The target is an EfeO-type cupredoxin-like domain-containing protein from Streptomyces.

Target sequence: MLATACSNGDDQPASPSPAPSSSATAGTQSITMENFAFSPADLQVRPGEKITVVNKDSAAHTVTATEGDTFDTGNIPGGKSGTFTAPAEAGEYAFVCTFHPNMTGTLIVR

Starting nanobody, numbered sequentially along the chain: QVQLQESGGGLVQAGGSLRLSCAASGNILGKYLNGWYRQAPGKEREFVAAILPSGRTIYADSVKGRFTISRDNAKNTVYLQMNSLKPEDTAVYYCASYVRKYWGQGTQVTVSS

Every structure and every change in binding described here is a computational prediction, unconfirmed by measurement.

## Round 1: Position 56

Substituting Arg56 to Phe in the nanobody's CDR2 is predicted to weaken binding. The arginine forms a salt bridge with target Asp72, whereas the variant cannot be placed reliably on the target. A neutral ring offers a carboxylate no countercharge, which probably explains the loss. The starting design remains the parent sequence.

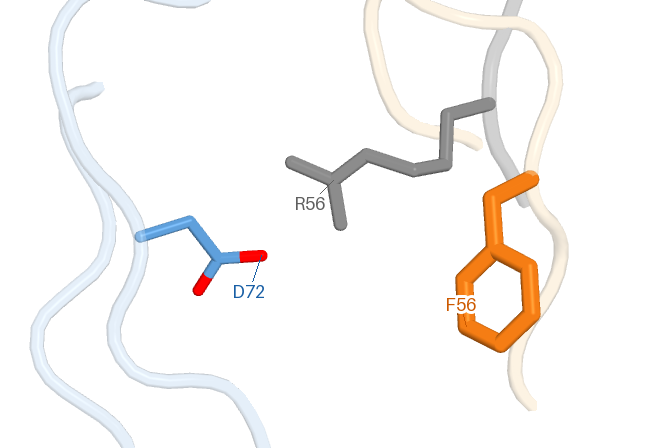
Arg56 to Phe beside target Asp72, with the old side chain in gray, the new one in orange and the target in blue. Each close-up shows one of several predicted models, with close polar atoms joined by dashes; the description keeps to bonds found in a majority of the models.

## Round 2: Positions 52, 56, 100 and 101

Leu52 to Phe and Arg56 to Lys in CDR2 are combined with Arg100 to Gly and Lys101 to Arg in CDR3. Predicted affinity rises sharply.

Leu52 only grazes target Thr64, Asp69 and Asp72, while the larger phenylalanine packs against all three. Lys56 preserves the salt bridge to Asp72. Gly100 brushes target Pro101 and Asn102, where arginine had no lasting contact, and Arg101 gives up the lysine's packing on target Thr104. Better filling at position 52 is a plausible contributor, but the effects cannot be separated. All four substitutions enter the parent sequence.

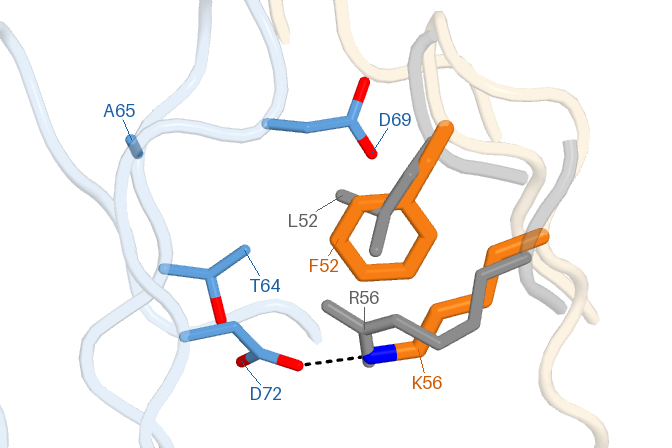
Leu52 to Phe and Arg56 to Lys, with target Thr64, Ala65, Asp69 and Asp72.

## Round 3: Positions 53, 56, 98 and 100

With Pro53 to Asn, Lys56 to Arg, Tyr98 to Asn and Gly100 to Trp, the modelled interface deteriorates severely.

Several contacts look attractive. Asn53 hydrogen-bonds to the backbone of target Asp69, Arg56 pairs with both Asp69 and Asp72, and Trp100 packs on target Val96, Pro101 and Thr104. Binder Lys31 also gains a salt bridge to Glu67. However, position 98 in CDR3 loses its packing on target Thr66, and two backbone hydrogen bonds disappear: binder Lys31 to target Gly68, and binder Ser54 to target Asp69. The new contacts may come at the expense of how the loops sit. None of these substitutions is kept.

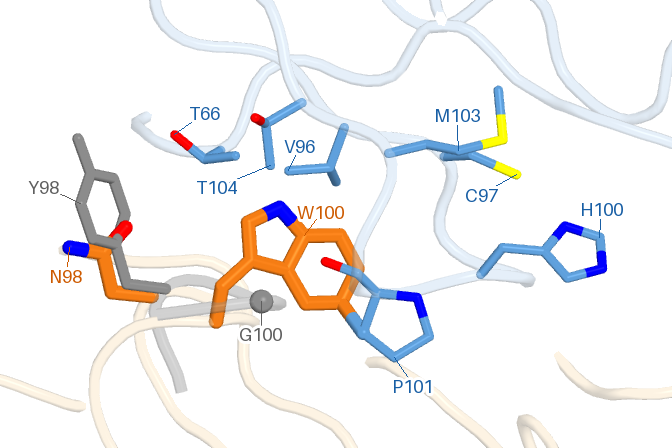
Gly100 to Trp and Tyr98 to Asn, with target residues including Thr66, Val96, Pro101 and Thr104.

## Round 4: Positions 58 and 100

Pairing Ile58 to Val with Gly100 to Gln is predicted to diminish binding. Ile58, in CDR2, rests against target Thr98, and valine, one carbon shorter, no longer does. Gln100 loses the glycine's light contact with target Pro101 and Asn102. Either change could be responsible, and the parent sequence stands.

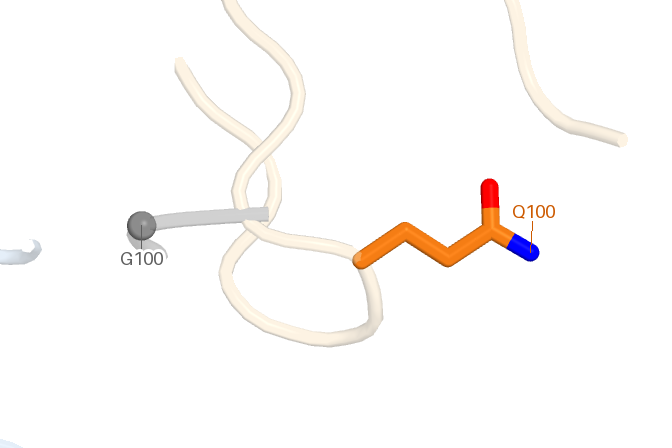
Gly100 to Gln, with the old binder laid onto the new pose and no target residue near enough to draw.

## Round 5: Position 99

Predicted affinity falls when Val99 is changed to Pro in CDR3. Valine packs against target Pro101, a nonpolar pairing that the binder's new proline does not maintain. Proline also restricts the backbone and may reshape this short loop. Val99 is retained.

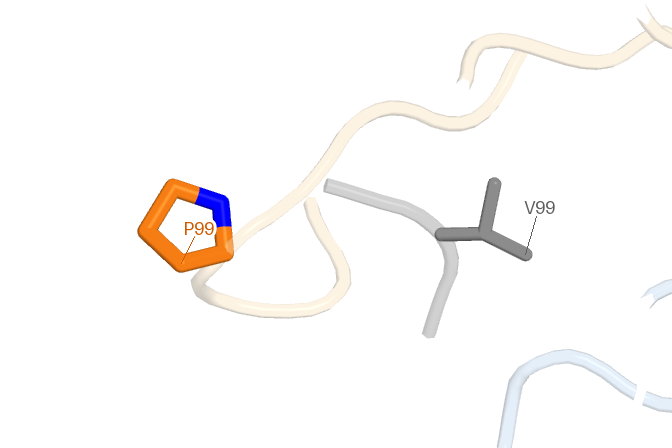
Val99 to Pro, with the old binder laid onto the new pose and no target residue near enough to draw.

## Round 6: Positions 33 and 54

Leu33 to Tyr in CDR1, together with Ser54 to Ala in CDR2, is predicted to impair binding greatly. In the parent sequence, Leu33 packs on target Thr66 and shares a backbone hydrogen bond with it, while Ser54 hydrogen-bonds to Asp69 through both backbone and side chain. The variant has no dependable pose. Alanine lacks the serine's hydroxyl, and tyrosine may fit the leucine's place poorly. Both are discarded.

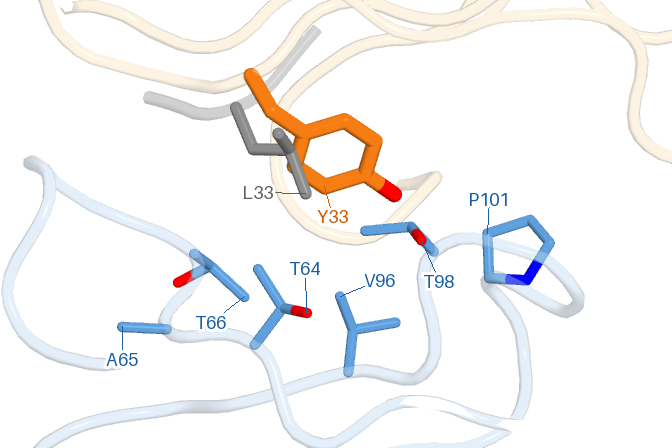
Leu33 to Tyr, with target residues including Thr64, Thr66, Val96 and Thr98.

## Round 7: Positions 32 and 33

The neighbouring CDR1 substitutions Tyr32 to Met and Leu33 to Trp are predicted to weaken binding substantially. Tyr32 normally lies against target Glu67, next to the contact between Leu33 and Thr66. Again the binder's placement becomes uncertain. Removing one ring and adding a bulkier one beside it may disrupt the match between the two loops. The parent sequence is unchanged.

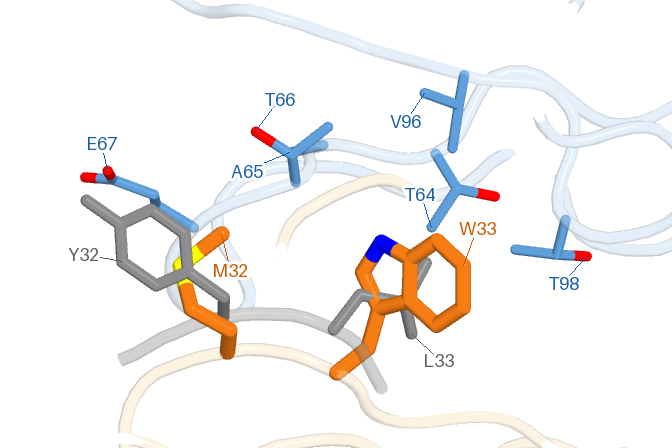
Leu33 to Trp and Tyr32 to Met, with target residues including Thr66, Glu67 and Val96.

## Round 8: Position 100

Gly100 to Gln, now made alone, is predicted to diminish binding. As in round 4, the light contact with target Pro101 and Asn102 vanishes and nothing replaces it. Glutamine is thus unfavourable by itself, so the earlier result cannot establish a cost for Val58. Gly100 stays.

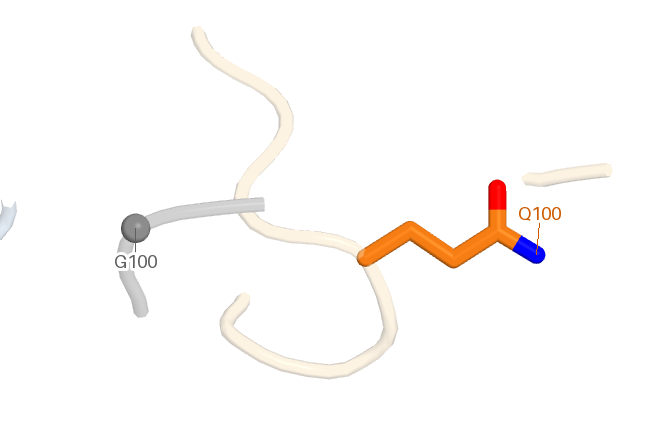
Gly100 to Gln alone, with the old binder laid onto the new pose and no target residue near enough to draw.

## Round 9: Positions 33, 52, 54 and 98

This round combines Leu33 to Phe, Phe52 to Tyr, Ser54 to Thr and Tyr98 to Ser. Predicted affinity falls steeply.

Phe33 keeps the contacts with target Thr66 and reaches Val96. Tyr52 gains a hydrogen bond to target Thr98 but stops packing on Asp69 and Asp72. Thr54 touches Asp69 without the serine's hydrogen bonds, Ser98 loses contact with Thr66, and the backbone bond from binder Lys31 to target Gly68 breaks. Even chemically similar replacements appear able to upset hydrogen-bond geometry. The set is rejected.

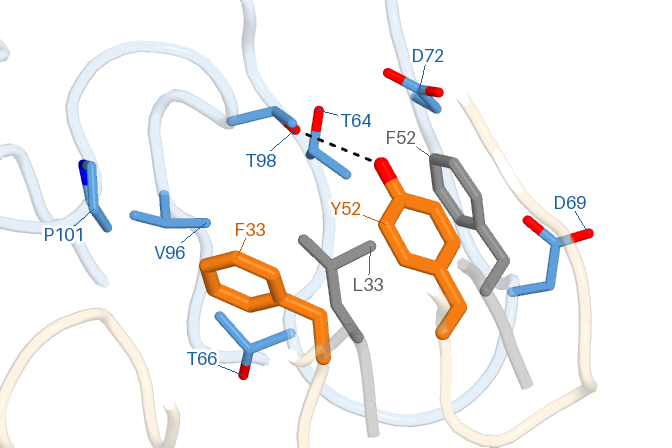
Phe52 to Tyr and Leu33 to Phe, with target residues including Thr66, Asp69, Asp72 and Thr98.

## Round 10: Position 100

The modelled interface deteriorates with Gly100 to Ala. Adding just a methyl group removes the glancing contact with target Pro101 and Asn102. Since alanine and glutamine both fare worse, glycine's value probably lies in the backbone conformations it allows CDR3. It remains in the parent sequence.

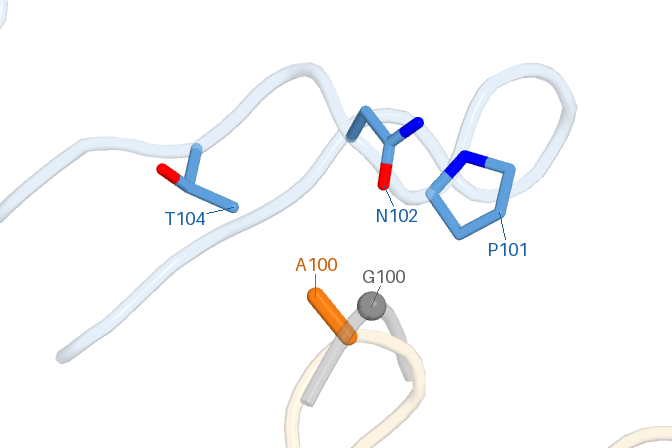
Gly100 to Ala, with target Pro101, Asn102 and Thr104.

## Round 11: Positions 32, 33, 50 and 52

Together, Tyr32 to Phe, Leu33 to His, Ala50 to Thr and Phe52 to Lys are predicted to impair binding.

Phe32 still packs on target Glu67, and Thr50 in CDR2 makes fuller contact with target Thr98 than alanine did. His33 trades the Thr66 contacts for packing on Thr64 and hydrogen bonds to the backbone of Ala65 and Gly68. Lys52 forms a salt bridge with Asp72, but binder Lys56 loses its own. The charge pair has merely moved while the ring's packing is lost, a seemingly poor exchange. Nothing is carried forward.

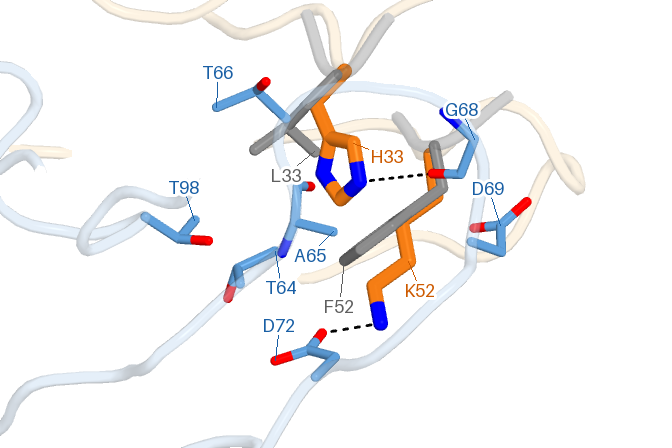
Leu33 to His and Phe52 to Lys, with target residues including Thr64, Thr66, Gly68 and Asp72.

## Round 12: Positions 31, 54, 98 and 99

Lys31 to Arg, Ser54 to Arg, Tyr98 to Asn and Val99 to Ala are jointly predicted to diminish binding markedly.

The arginines form salt bridges with target Glu67 and Asp69, respectively, and both positions keep their backbone hydrogen bonds. Asn98 hydrogen-bonds to target Thr66, while Ala99 packs on Thr66 and Val96 instead of Pro101. These contacts do not readily explain so large a drop, although losing the serine hydroxyl and the valine's packing may contribute. The parent sequence is retained.

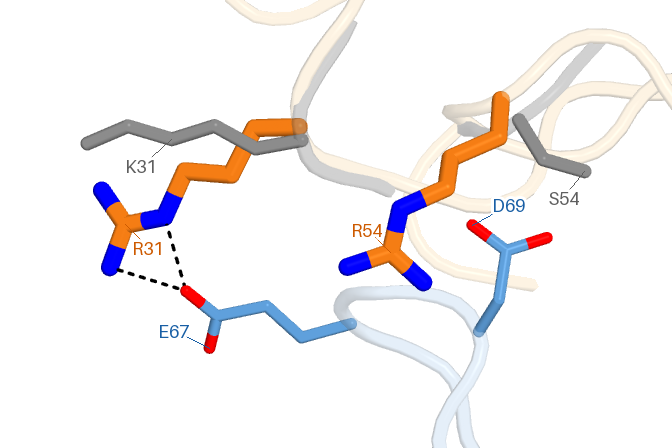
Lys31 to Arg and Ser54 to Arg, with target Glu67 and Asp69.

## Round 13: Position 31

On its own, Lys31 to Arg in CDR1 is predicted to strengthen binding. Both residues make the same backbone hydrogen bond with target Gly68, so the contacts leave the gain unexplained. Arginine's longer reach and broad charged group may suit nearby Glu67, though no steady salt bridge appears here. Arg31 joins the parent sequence.

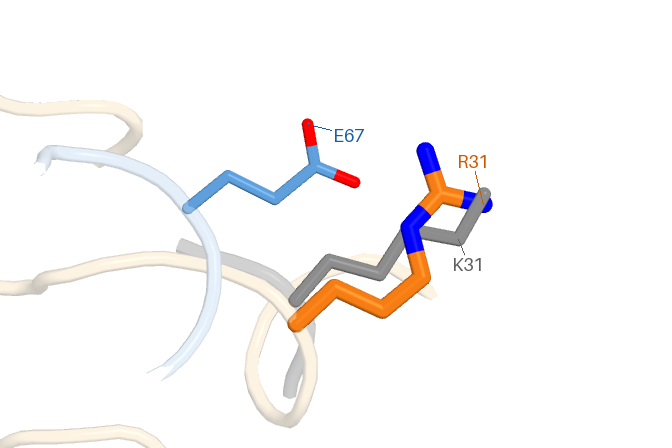
Lys31 to Arg beside target Glu67.

## Round 14: Positions 31, 54, 98 and 100

Reverting Arg31 to Lys alongside Ser54 to Asp, Tyr98 to Asn and Gly100 to Arg makes predicted affinity fall sharply. No trustworthy pose emerges. The first and last substitutions replace residues favoured in earlier rounds, and Asp54 puts a negative charge where serine bonded to target Asp69. Repulsion is plausible but is not isolated. All four are dropped.

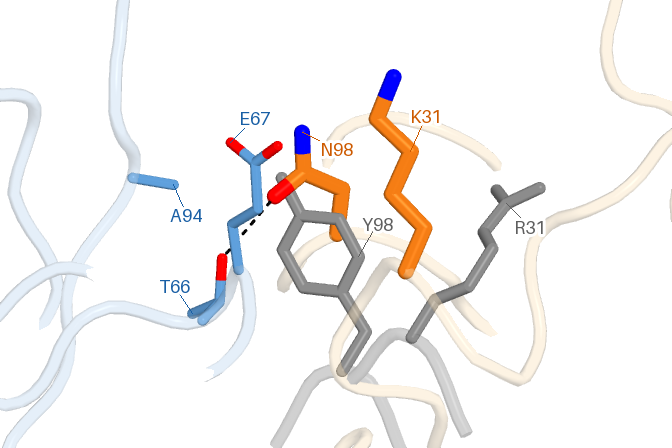
Arg31 to Lys and Tyr98 to Asn, with target Thr66, Glu67 and Ala94.

## Round 15: Positions 32, 52, 53 and 98

After Tyr32 to Asn, Phe52 to Tyr, Pro53 to Arg and Tyr98 to Trp, the modelled interface deteriorates greatly.

Packing thins at every site. Asn32 only skims target Thr66 and Glu67, Tyr52 loses Thr64, Arg53 loses Asp69, and Trp98 leaves Thr66 and Ala94. The backbone bond from binder Arg31 to Gly68 and the salt bridge from binder Lys56 to Asp72 also disappear, suggesting that the loops have shifted. The parent sequence stands.

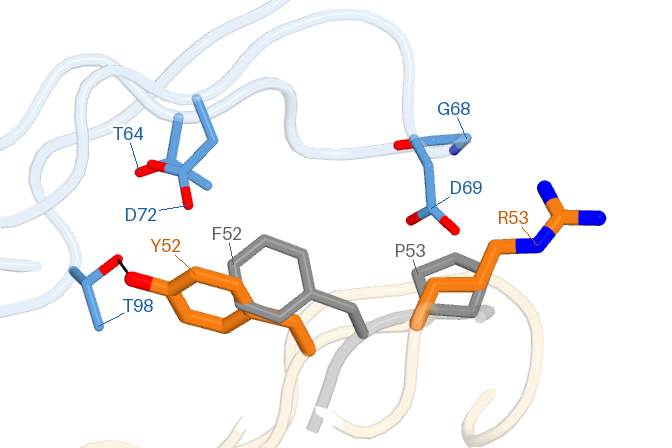
Phe52 to Tyr and Pro53 to Arg, with target residues including Thr64, Gly68, Asp69 and Asp72.

## Round 16: Positions 28 and 98

Ile28 to Asn in CDR1, combined with Tyr98 to Asn in CDR3, is predicted to boost binding. Neither residue at position 28 makes lasting contact with the target. At position 98, packing on target Thr66 and Ala94 gives way to a hydrogen bond with Thr66, a natural partner for a small amide.

That bond may help, although an indirect effect of Asn28 cannot be excluded. Asn98 also appeared in three much poorer variants, which shows how accompanying changes can obscure a residue's worth. Both substitutions are kept.

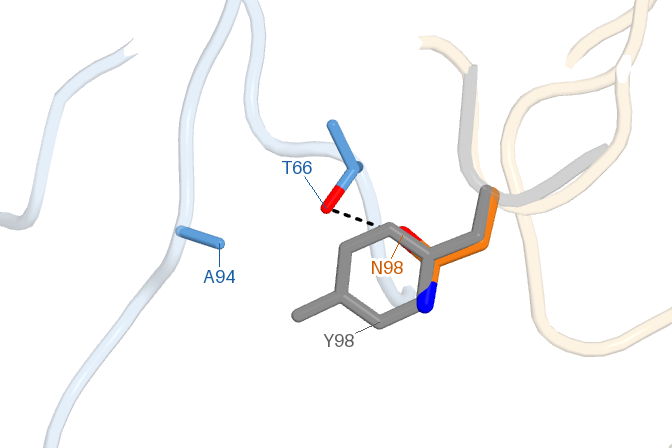
Tyr98 to Asn, with target Thr66 and Ala94.

## The final design

The best design comes from round 16: QVQLQESGGGLVQAGGSLRLSCAASGNNLGRYLNGWYRQAPGKEREFVAAIFPSGKTIYADSVKGRFTISRDNAKNTVYLQMNSLKPEDTAVYYCASNVGRYWGQGTQVTVSS

It carries Asn28, Arg31, Phe52, Lys56, Asn98, Gly100 and Arg101, and is predicted to bind far more strongly than the starting nanobody. Its interface is modelled with confidence and includes a salt bridge from binder Arg31 to target Glu67.

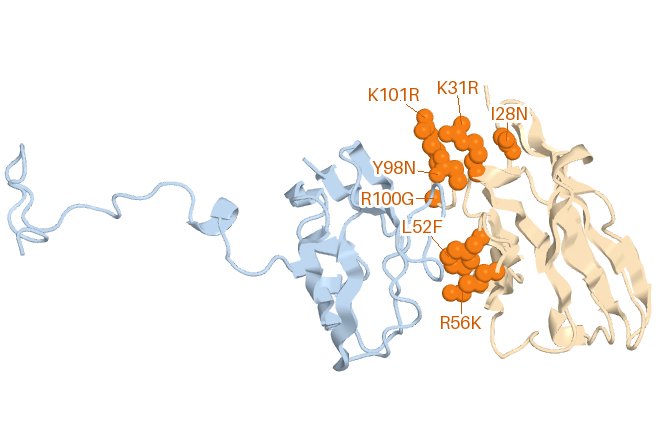
The final complex, with the target in pale blue, the binder in pale orange and side chains that differ from the start as orange spheres.

## What the target asks of a binder

Along the target loop from Thr64 to Asp72, the predictions favour close packing supported by hydrogen bonds. Binder Arg31 and Leu33 bond backbone to backbone with Gly68 and Thr66, Tyr32 lays a ring against Glu67, and Asn98 offers Thr66 an amide. In CDR2, the preferred arrangement is a nonpolar ring at 52, proline at 53, a small hydroxyl side chain at 54 facing Asp69, and a positive charge at 56 facing Asp72.

The second patch, comprising target Val96, Thr98, Phe99 and Pro101, is met mainly by nonpolar and aromatic side chains: binder Ile58 and Val99, and the untested framework residues Tyr37, Phe47 and Trp103. Binder position 100 does best as glycine.

The predictions argue against losing the charge at 56, placing proline at 99 or adding a side chain at 100. Rings at 33 and replacements for Ser54 also look risky, although they were tested only in combinations. Extra salt bridges or bulk are no guarantee of higher predicted affinity, and the favoured designs preserve the backbone hydrogen bonds to the target's Thr66, Gly68 and Asp69.